# Editing a minibinder against an SbsA Ig-like domain-containing protein

The target was an SbsA Ig-like domain-containing protein from candidate division TA06 bacterium DG_78.

Target sequence: MIKRFFKQLRLKLFIVGTVFLLIGLPRGCKDPYDYKPPEDILVPPPDPPQLIFPADSVWYVLDYGDVVFITFQWDTIYDADMYEFEFDTSQSFEKTAWSELTPEDTITFVFWPDTTDTVAYYWHVRAASDFWVWWTSWSEVRTFIIPQAFFENRH

Starting binder: SEKLEKIIRRLEKQLPPEDQETLREVVELLKDYPQQTIEILKEALKENPKVGKVIIKNLEEILEAAGNPMAGNIKVADISDDGVEEQ

Co-folded model of the target and the binder:
Amino acid sequence: MIKRFFKQLRLKLFIVGTVFLLIGLPRGCKDPYDYKPPEDILVPPPDPPQLIFPADSVWYVLDYGDVVFITFQWDTIYDADMYEFEFDTSQSFEKTAWSELTPEDTITFVFWPDTTDTVAYYWHVRAASDFWVWWTSWSEVRTFIIPQAFFENRH
Amino acid sequence: SEKLEKIIRRLEKQLPPEDQETLREVVELLKDYPQQTIEILKEALKENPKVGKVIIKNLEEILEAAGNPMAGNIKVADISDDGVEEQ
């Protein structure tokens, strides 16, 4: 919200300045001050976010035998309002393990696994903005590995 | 706050008296040192796993009531059941 307000303000100031500098050239308009910048013109999105942490194929160790804390981080994208973070046990993301939205360039998960085996997970991120016609593509896919935890009950 | 105190009193009922004081100390640390949230949670798990697990099971509620900014950006993934009930 605040980020969108400042982007709109800078865009308006930039367009007005550009139009003012070009007024002495073409005679395509009856009155150059009647021109209003298009405040709602949407553009194609940029390239997807680049992933920072964790590194691809990291093997985790459970904290005190039960859980693991993983902070996922990616580069911010100029003008982005929201990111979607997704992880799954499938490289094609067809099994739908988890999806979260965040305005931040990071998200932290406390994993409390209840599996009999070590599990590999896949994750990627995409971004959205009120300025773009659609979401970015998904980022590259990275893998993280969580070992089987000792699990008696969910508490 | 009153909201945080109400939550603490509810969770204390799940703990023996010696652990109730530890719960309050950890929650106070989460309130006073929000930039150290992950380190505080890891230390709580190390020193008193019972208290640490109670806090993690109620993490978002505790952080929100404590005014801790991590409340909106830390998630607990129970890969068995809660992954289905995310929504």
């Amino acid at each position: 919200m605040i980020k969108r307000f400042f982007k709109q303000l800078r865009l308006k100031l930039f367009i007005v300045g550009t139009v003012f500098l070009l007024i002495g050239l073409p005679r395509g308009c009856k009155d150059p001050y009647d021109y209003k910048p298009p405040e709602d013109i949407l553009v194609p999105p940029p390239d997807p976010p680049q992933l920072i942490f964790p590194a691809d194929s990291v093997w985790y160790v459970l904290d005190y035998g039960d859980v693991v804390f993983i902070t996922f981080q990616w580069d911010t994208i100029y003008d982005a309002d929201m990111y979607e973070f997704e992880f799954d046990t499938s490289q094609s993301f067809e099994k739908t393990a988890w999806s979260e939205l965040t305005p931040e360039d990071t998200i932290t998960f406390v994993f409390w696994p209840d599996t009999t085996d070590t599990v590999a997970y896949y994750w990627h991120v995409r971004a959205a903005s009120d300025f773009w016609v659609w979401w970015t593509s998904w980022s590259e896919v990275r893998t993280f590995i969580i070992p089987q935890a000792f699990f008696e009950n969910r508490h | 706050s009153e909201k945080l105190e109400k939550i603490i009193r509810r969770l204390e009922k799940q703990l023996p008296p010696e652990d109730q004081e530890t719960l309050r100390e950890v929650v106070e640390l989460l309130k006073d040192y929000p930039q150290q949230t992950i380190e505080i949670l890891k230390e709580a798990l190390k020193e008193n796993p019972k208290v640490g697990k109670v806090i993690i099971k109620n993490l978002e509620e505790i952080l929100e009531a404590a005014g801790n900014p991590m409340a909106g950006n830390i998630k607990v993934a129970d890969i068995s059941d809660d992954g289905v009930e995310e929504q």

All structures and binding outcomes here are computer predictions, and nothing was measured in an assay.

## Binder strand 1 and the helices

Where A77V was made in the starting binder, predicted affinity fell steeply. A77, in strand 1, had packed against target W98, F109 and F111, with backbone hydrogen bonds to V110 and W112. The mutant docked differently, with V77 touching target L62 and V68 and pairing with the backbone of V67 and F69. The contacts did not reveal why it moved.

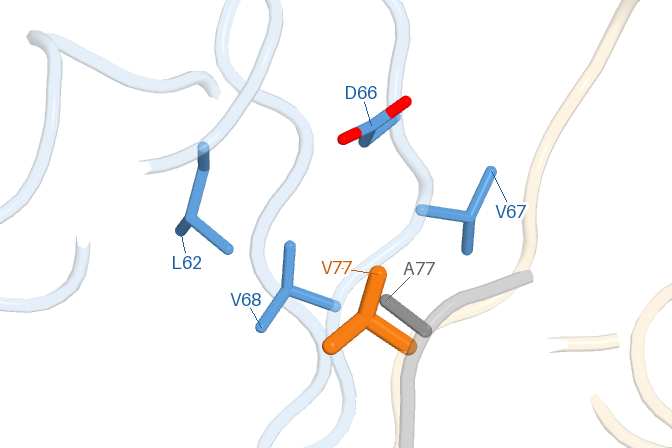
A77V near target L62, V67 and V68, with the old binder laid onto the new pose (old side chain gray, new orange, target residues blue). Each close-up shows one of several predicted models, with close polar atoms joined by dashes; only those that persist from model to model count as bonds in the text.

K42L+M70H+K75F, compared with the parent sequence (the best design so far, here still the start), was predicted to reduce affinity greatly. The pose shifted. In helix 3, L42 lost the lysine's contact with target F69, and in helix 5, H70 lost the methionine's faint touch on T108. F75 kept the strand's backbone bonds to target T108 and V110 but could not form the lysine's salt bridge with E100. That loss may have mattered, though no edit was tested alone.

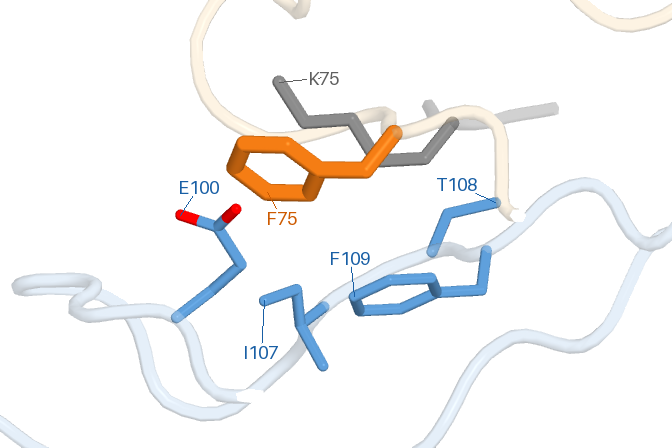
K75F with target E100, I107, T108 and F109.

T22I: essentially no change in predicted binding. Neither side chain at this helix 2 position held a contact with the target. Elsewhere, binder I79 gained a backbone bond to target W112 and binder D81 hydrogen-bonded to T116, but the parent sequence was kept.

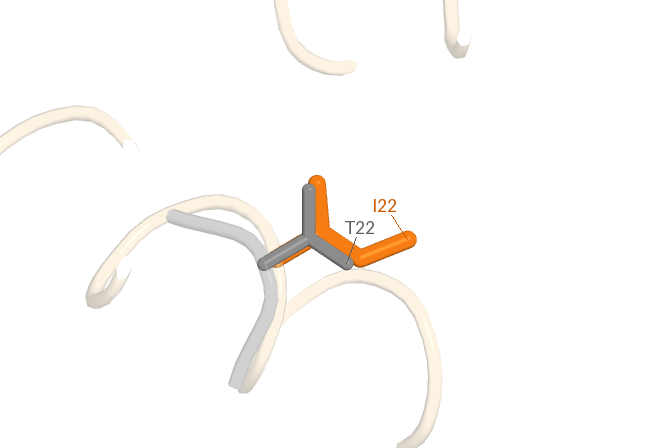
T22I, with no target residue close enough to draw.

Following R9E+Q36N+I38V, the modelled complex was more stable, and this mutant became the parent sequence. Position 9 in helix 1 and position 36 in a loop had no lasting target contact before or after. In helix 3, I38 had rested on target T108, whereas the smaller V38 rested on F69. Binder I79 also gained a backbone bond to target W112, and binder V84 met W98. The benefit could not be assigned to any one edit.

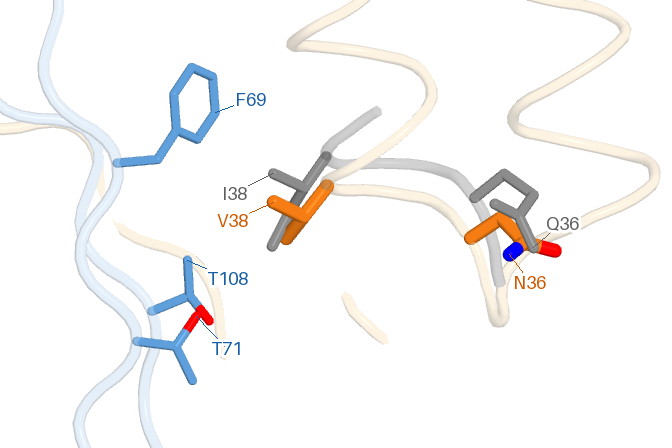
I38V and Q36N with target F69, T71 and T108.

## Helix 3 and strand 1

Where L45V was made, predicted affinity slipped. L45, in helix 3, had packed against target F69, while V45 touched V67 instead. Valine is shorter and suits helices less well, so it may have been unable to maintain the contact with the aromatic ring.

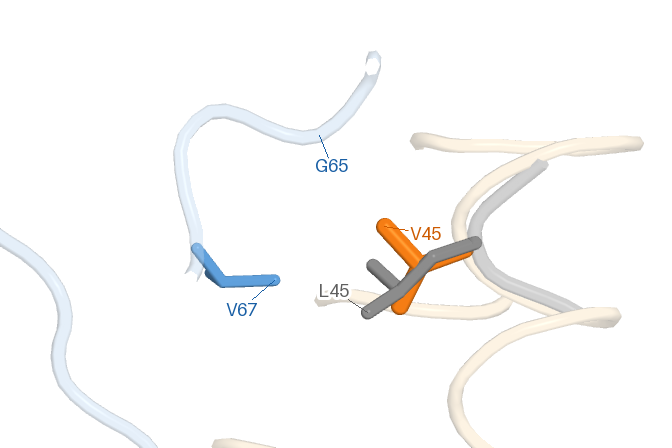
L45V near target G65 and V67, with the old binder laid onto the new pose.

L45N+A77S+E86K, compared with the parent sequence, was predicted to weaken binding severely. No reliable docking emerged, so there were no new contacts to read. The edits put polar side chains where L45 had met target F69 and where A77 had met W98, F109 and F111, plausibly a poor match for those rings. They also reversed the charge of binder E86, in strand 2, which had only grazed target W98.

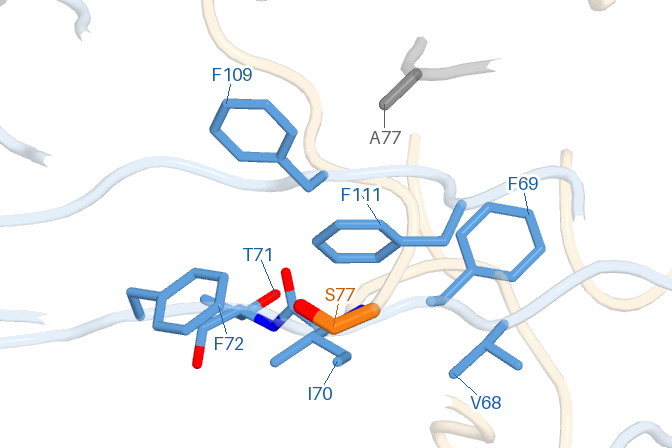
A77S laid onto the earlier design's pose, with target F69, F109 and F111.

S80L: a much worse predicted binder. S80, in strand 1, had no persistent target contact in the parent sequence, yet the mutant could not be placed on the target with confidence. The contacts offered no explanation.

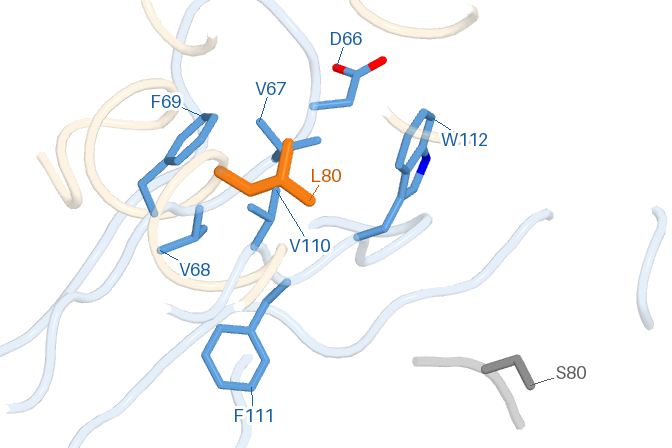
S80L laid onto the earlier design's pose, with target V110, F111 and W112.

## Helices 2 and 3

Following T22I, now made on top of R9E+Q36N+I38V, the modelled complex was more stable, and the edit was carried forward. Position 22 again stayed clear of the target, while binder I79 reached target I146 and binder E86 settled against W98. Since the same edit had been neutral before, any benefit was probably indirect and dependent on the surrounding sequence.

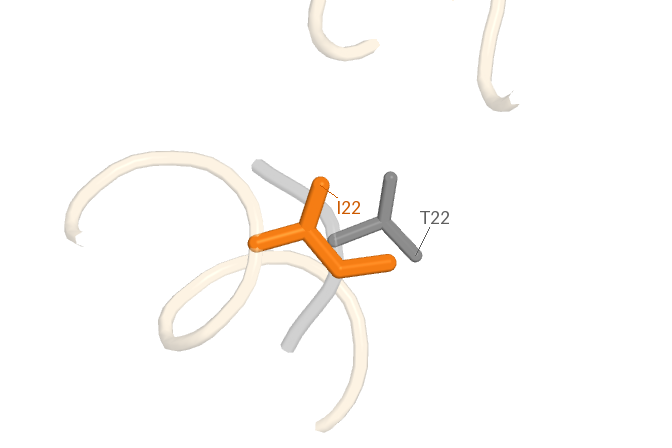
T22I, with no target residue near enough to be shown.

Where V38A+K42R+K46L was made, predicted affinity dropped sharply. A38 only brushed target F69, against which valine had packed, while R42 retained Y64 and F69 and L46 retained Y64. The pose shifted, bringing binder E25 and L29 onto target F6, but binder I79 lost its packing with F111 and P113 and its backbone bond to W112. The new helix contacts apparently did not make up for the loosened strand.

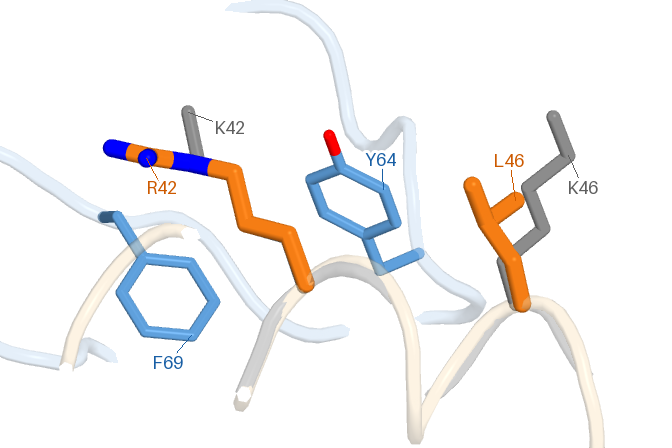
K42R and K46L near target Y64 and F69, with the old binder laid onto the new pose.

## Along strand 1

I74V, compared with the parent sequence, was predicted to reduce affinity. I74 had spanned target T108 and V110, whereas valine, a carbon shorter, reached only T108. The pose shifted, and binder I79 lost its backbone bonds to target W112 and D114, although helix 2 gained contacts with F6 and R10. The longer side chain probably helped keep the strand seated.

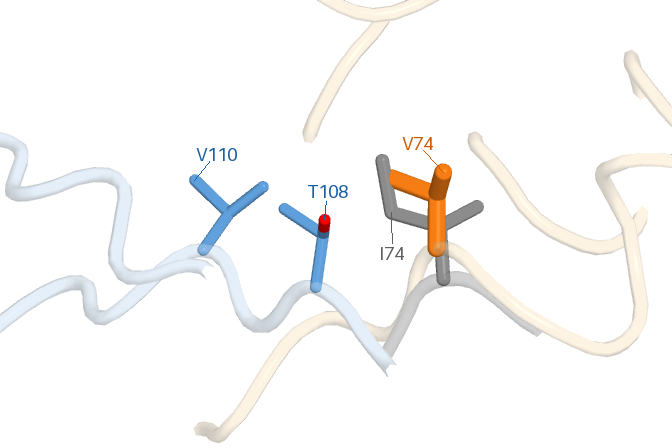
I74V near target T108 and V110, with the old binder laid onto the new pose.

D78R: a better predicted binder, and the new parent sequence. D78 had scarcely reached target W112, while R78 formed a salt bridge with target D114. Putting a long, positive side chain near that acid plausibly explained the gain. Helix 2 also made new contacts, with binder I22 on target I2 and binder V26 and L29 on target F6.

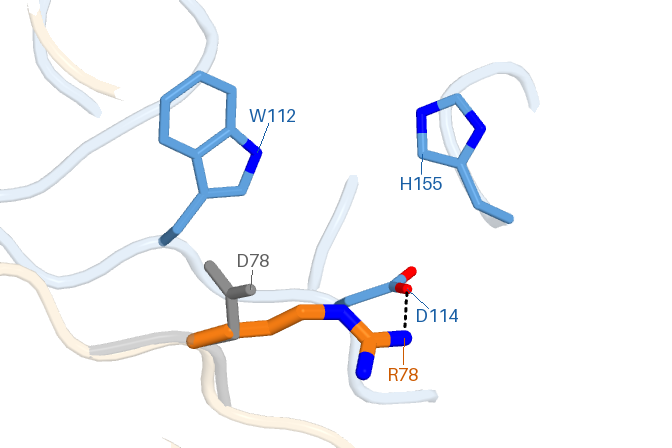
D78R near target W112, D114 and H155, with the old binder laid onto the new pose.

## Helix 2, helix 3 and the paired strand

Following the reversion I22T, the modelled complex was about equally stable. I22 had touched target I2, while T22 touched F6 and binder L29 lost its own contact with F6. Isoleucine was kept, but position 22 did not appear to need it in this setting.

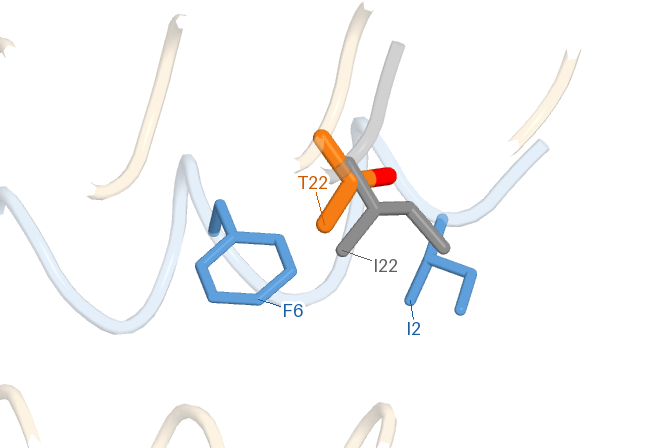
I22T with target I2 and F6.

Where K42F+E47M+I79Q was made, predicted affinity fell a long way. In helix 3, F42 still met target F69, and M47 added F6 to the glutamate's contact with F5. In strand 1, I79 had nestled among target F111, T115, Y121 and I146. Q79 kept the backbone bonds, touched P113 and hydrogen-bonded to Y121, but gave up that packing. A polar amide in this largely hydrophobic pocket was a likely cause, though the edit was not isolated.

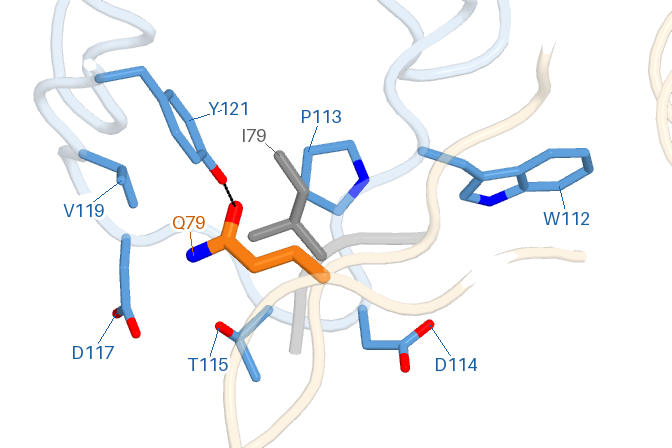
I79Q with target W112, P113, D114, T115 and Y121.

N36Q+K46I+A77P, compared with the parent sequence, was predicted to lower affinity. Q36 and I46 kept the existing contacts with target L13 and Y64, respectively. P77 still lay against target W98, F109 and F111 but lost the backbone bonds to V110 and W112, and binder R78 lost its salt bridge. Proline has no backbone NH to donate and distorts strands, which made it the likeliest cause among these edits.

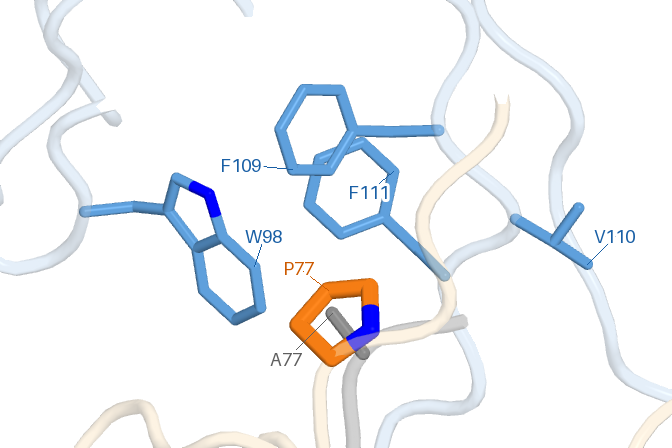
A77P with target W98, F109, V110 and F111.

A77V, made on the current parent sequence: essentially no change in predicted binding, and alanine was kept. This time V77 retained the packing with target W98, F109 and F111 and the backbone bonds to V110 and W112. Valine could therefore fit, so its cost in the starting binder was unlikely to have been a simple clash. The edits adopted since may have steadied the pose.

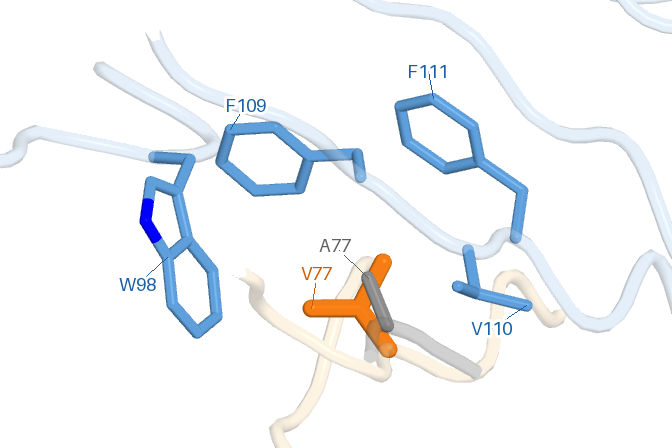
A77V with target W98, F109, V110 and F111.

Following D32Y, the modelled complex was about as stable as before, and the edit was not adopted. D32, in helix 2, had formed a salt bridge with target R10, while Y32 made no lasting contact. Binder Y33 also lost target L13, and binder K42 gained Y64. The salt bridge appeared dispensable.

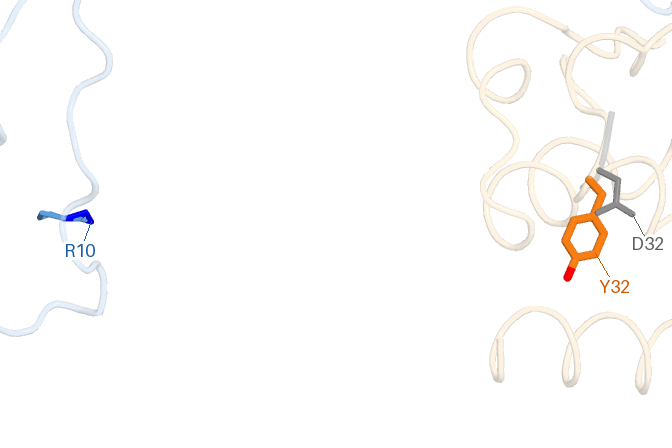
D32Y with target R10.

## The whole interface

The best design carried R9E+T22I+Q36N+I38V+D78R. It was predicted to bind far better than the start, with a confidently modelled interface.

Final binder: SEKLEKIIERLEKQLPPEDQEILREVVELLKDYPQNTVEILKEALKENPKVGKVIIKNLEEILEAAGNPMAGNIKVARISDDGVEEQ

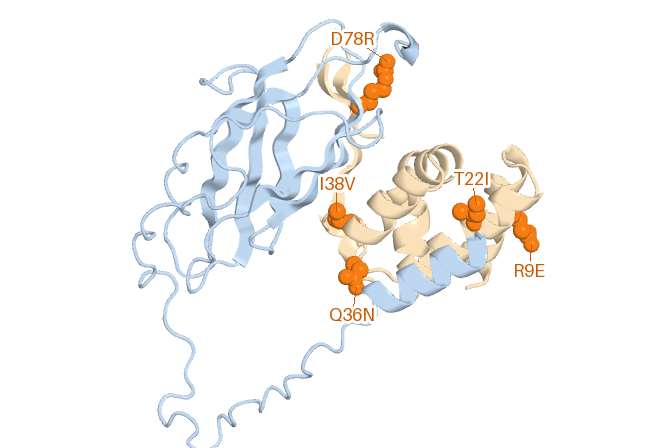
The final complex, with the target pale blue, the binder pale orange and side chains that differ from the start as orange spheres.

The predictions favored a binder strand paired with the target backbone from T108 to D114, through binder positions 73, 75, 77 and 79. Along it, they favored isoleucine at 74 to reach target V110, and arginine at 78 to meet D114. Position 77 suited a small nonpolar residue against the target's aromatic rings, with alanine more dependable than valine. Mutants with several edits suggested, less firmly, keeping lysine at 75 for target E100 and a hydrophobic residue at 79 for F111, Y121 and I146.

Beside the strand, the models favored leucine at binder position 45 against target Y64 and F69, while binder K53, I56 and K57 covered target W112. Binder helices 2 and 3 also met the target's N-terminal helix, where positions 22 and 32 tolerated substitution.

The predictions argued against shortening binder I74 or L45 and against leucine at 80. With less certainty, they disfavored proline at 77 and polar side chains at 45, 77 or 79. Extra contacts with the target's N-terminal helix did not rescue mutants whose strand pairing had weakened.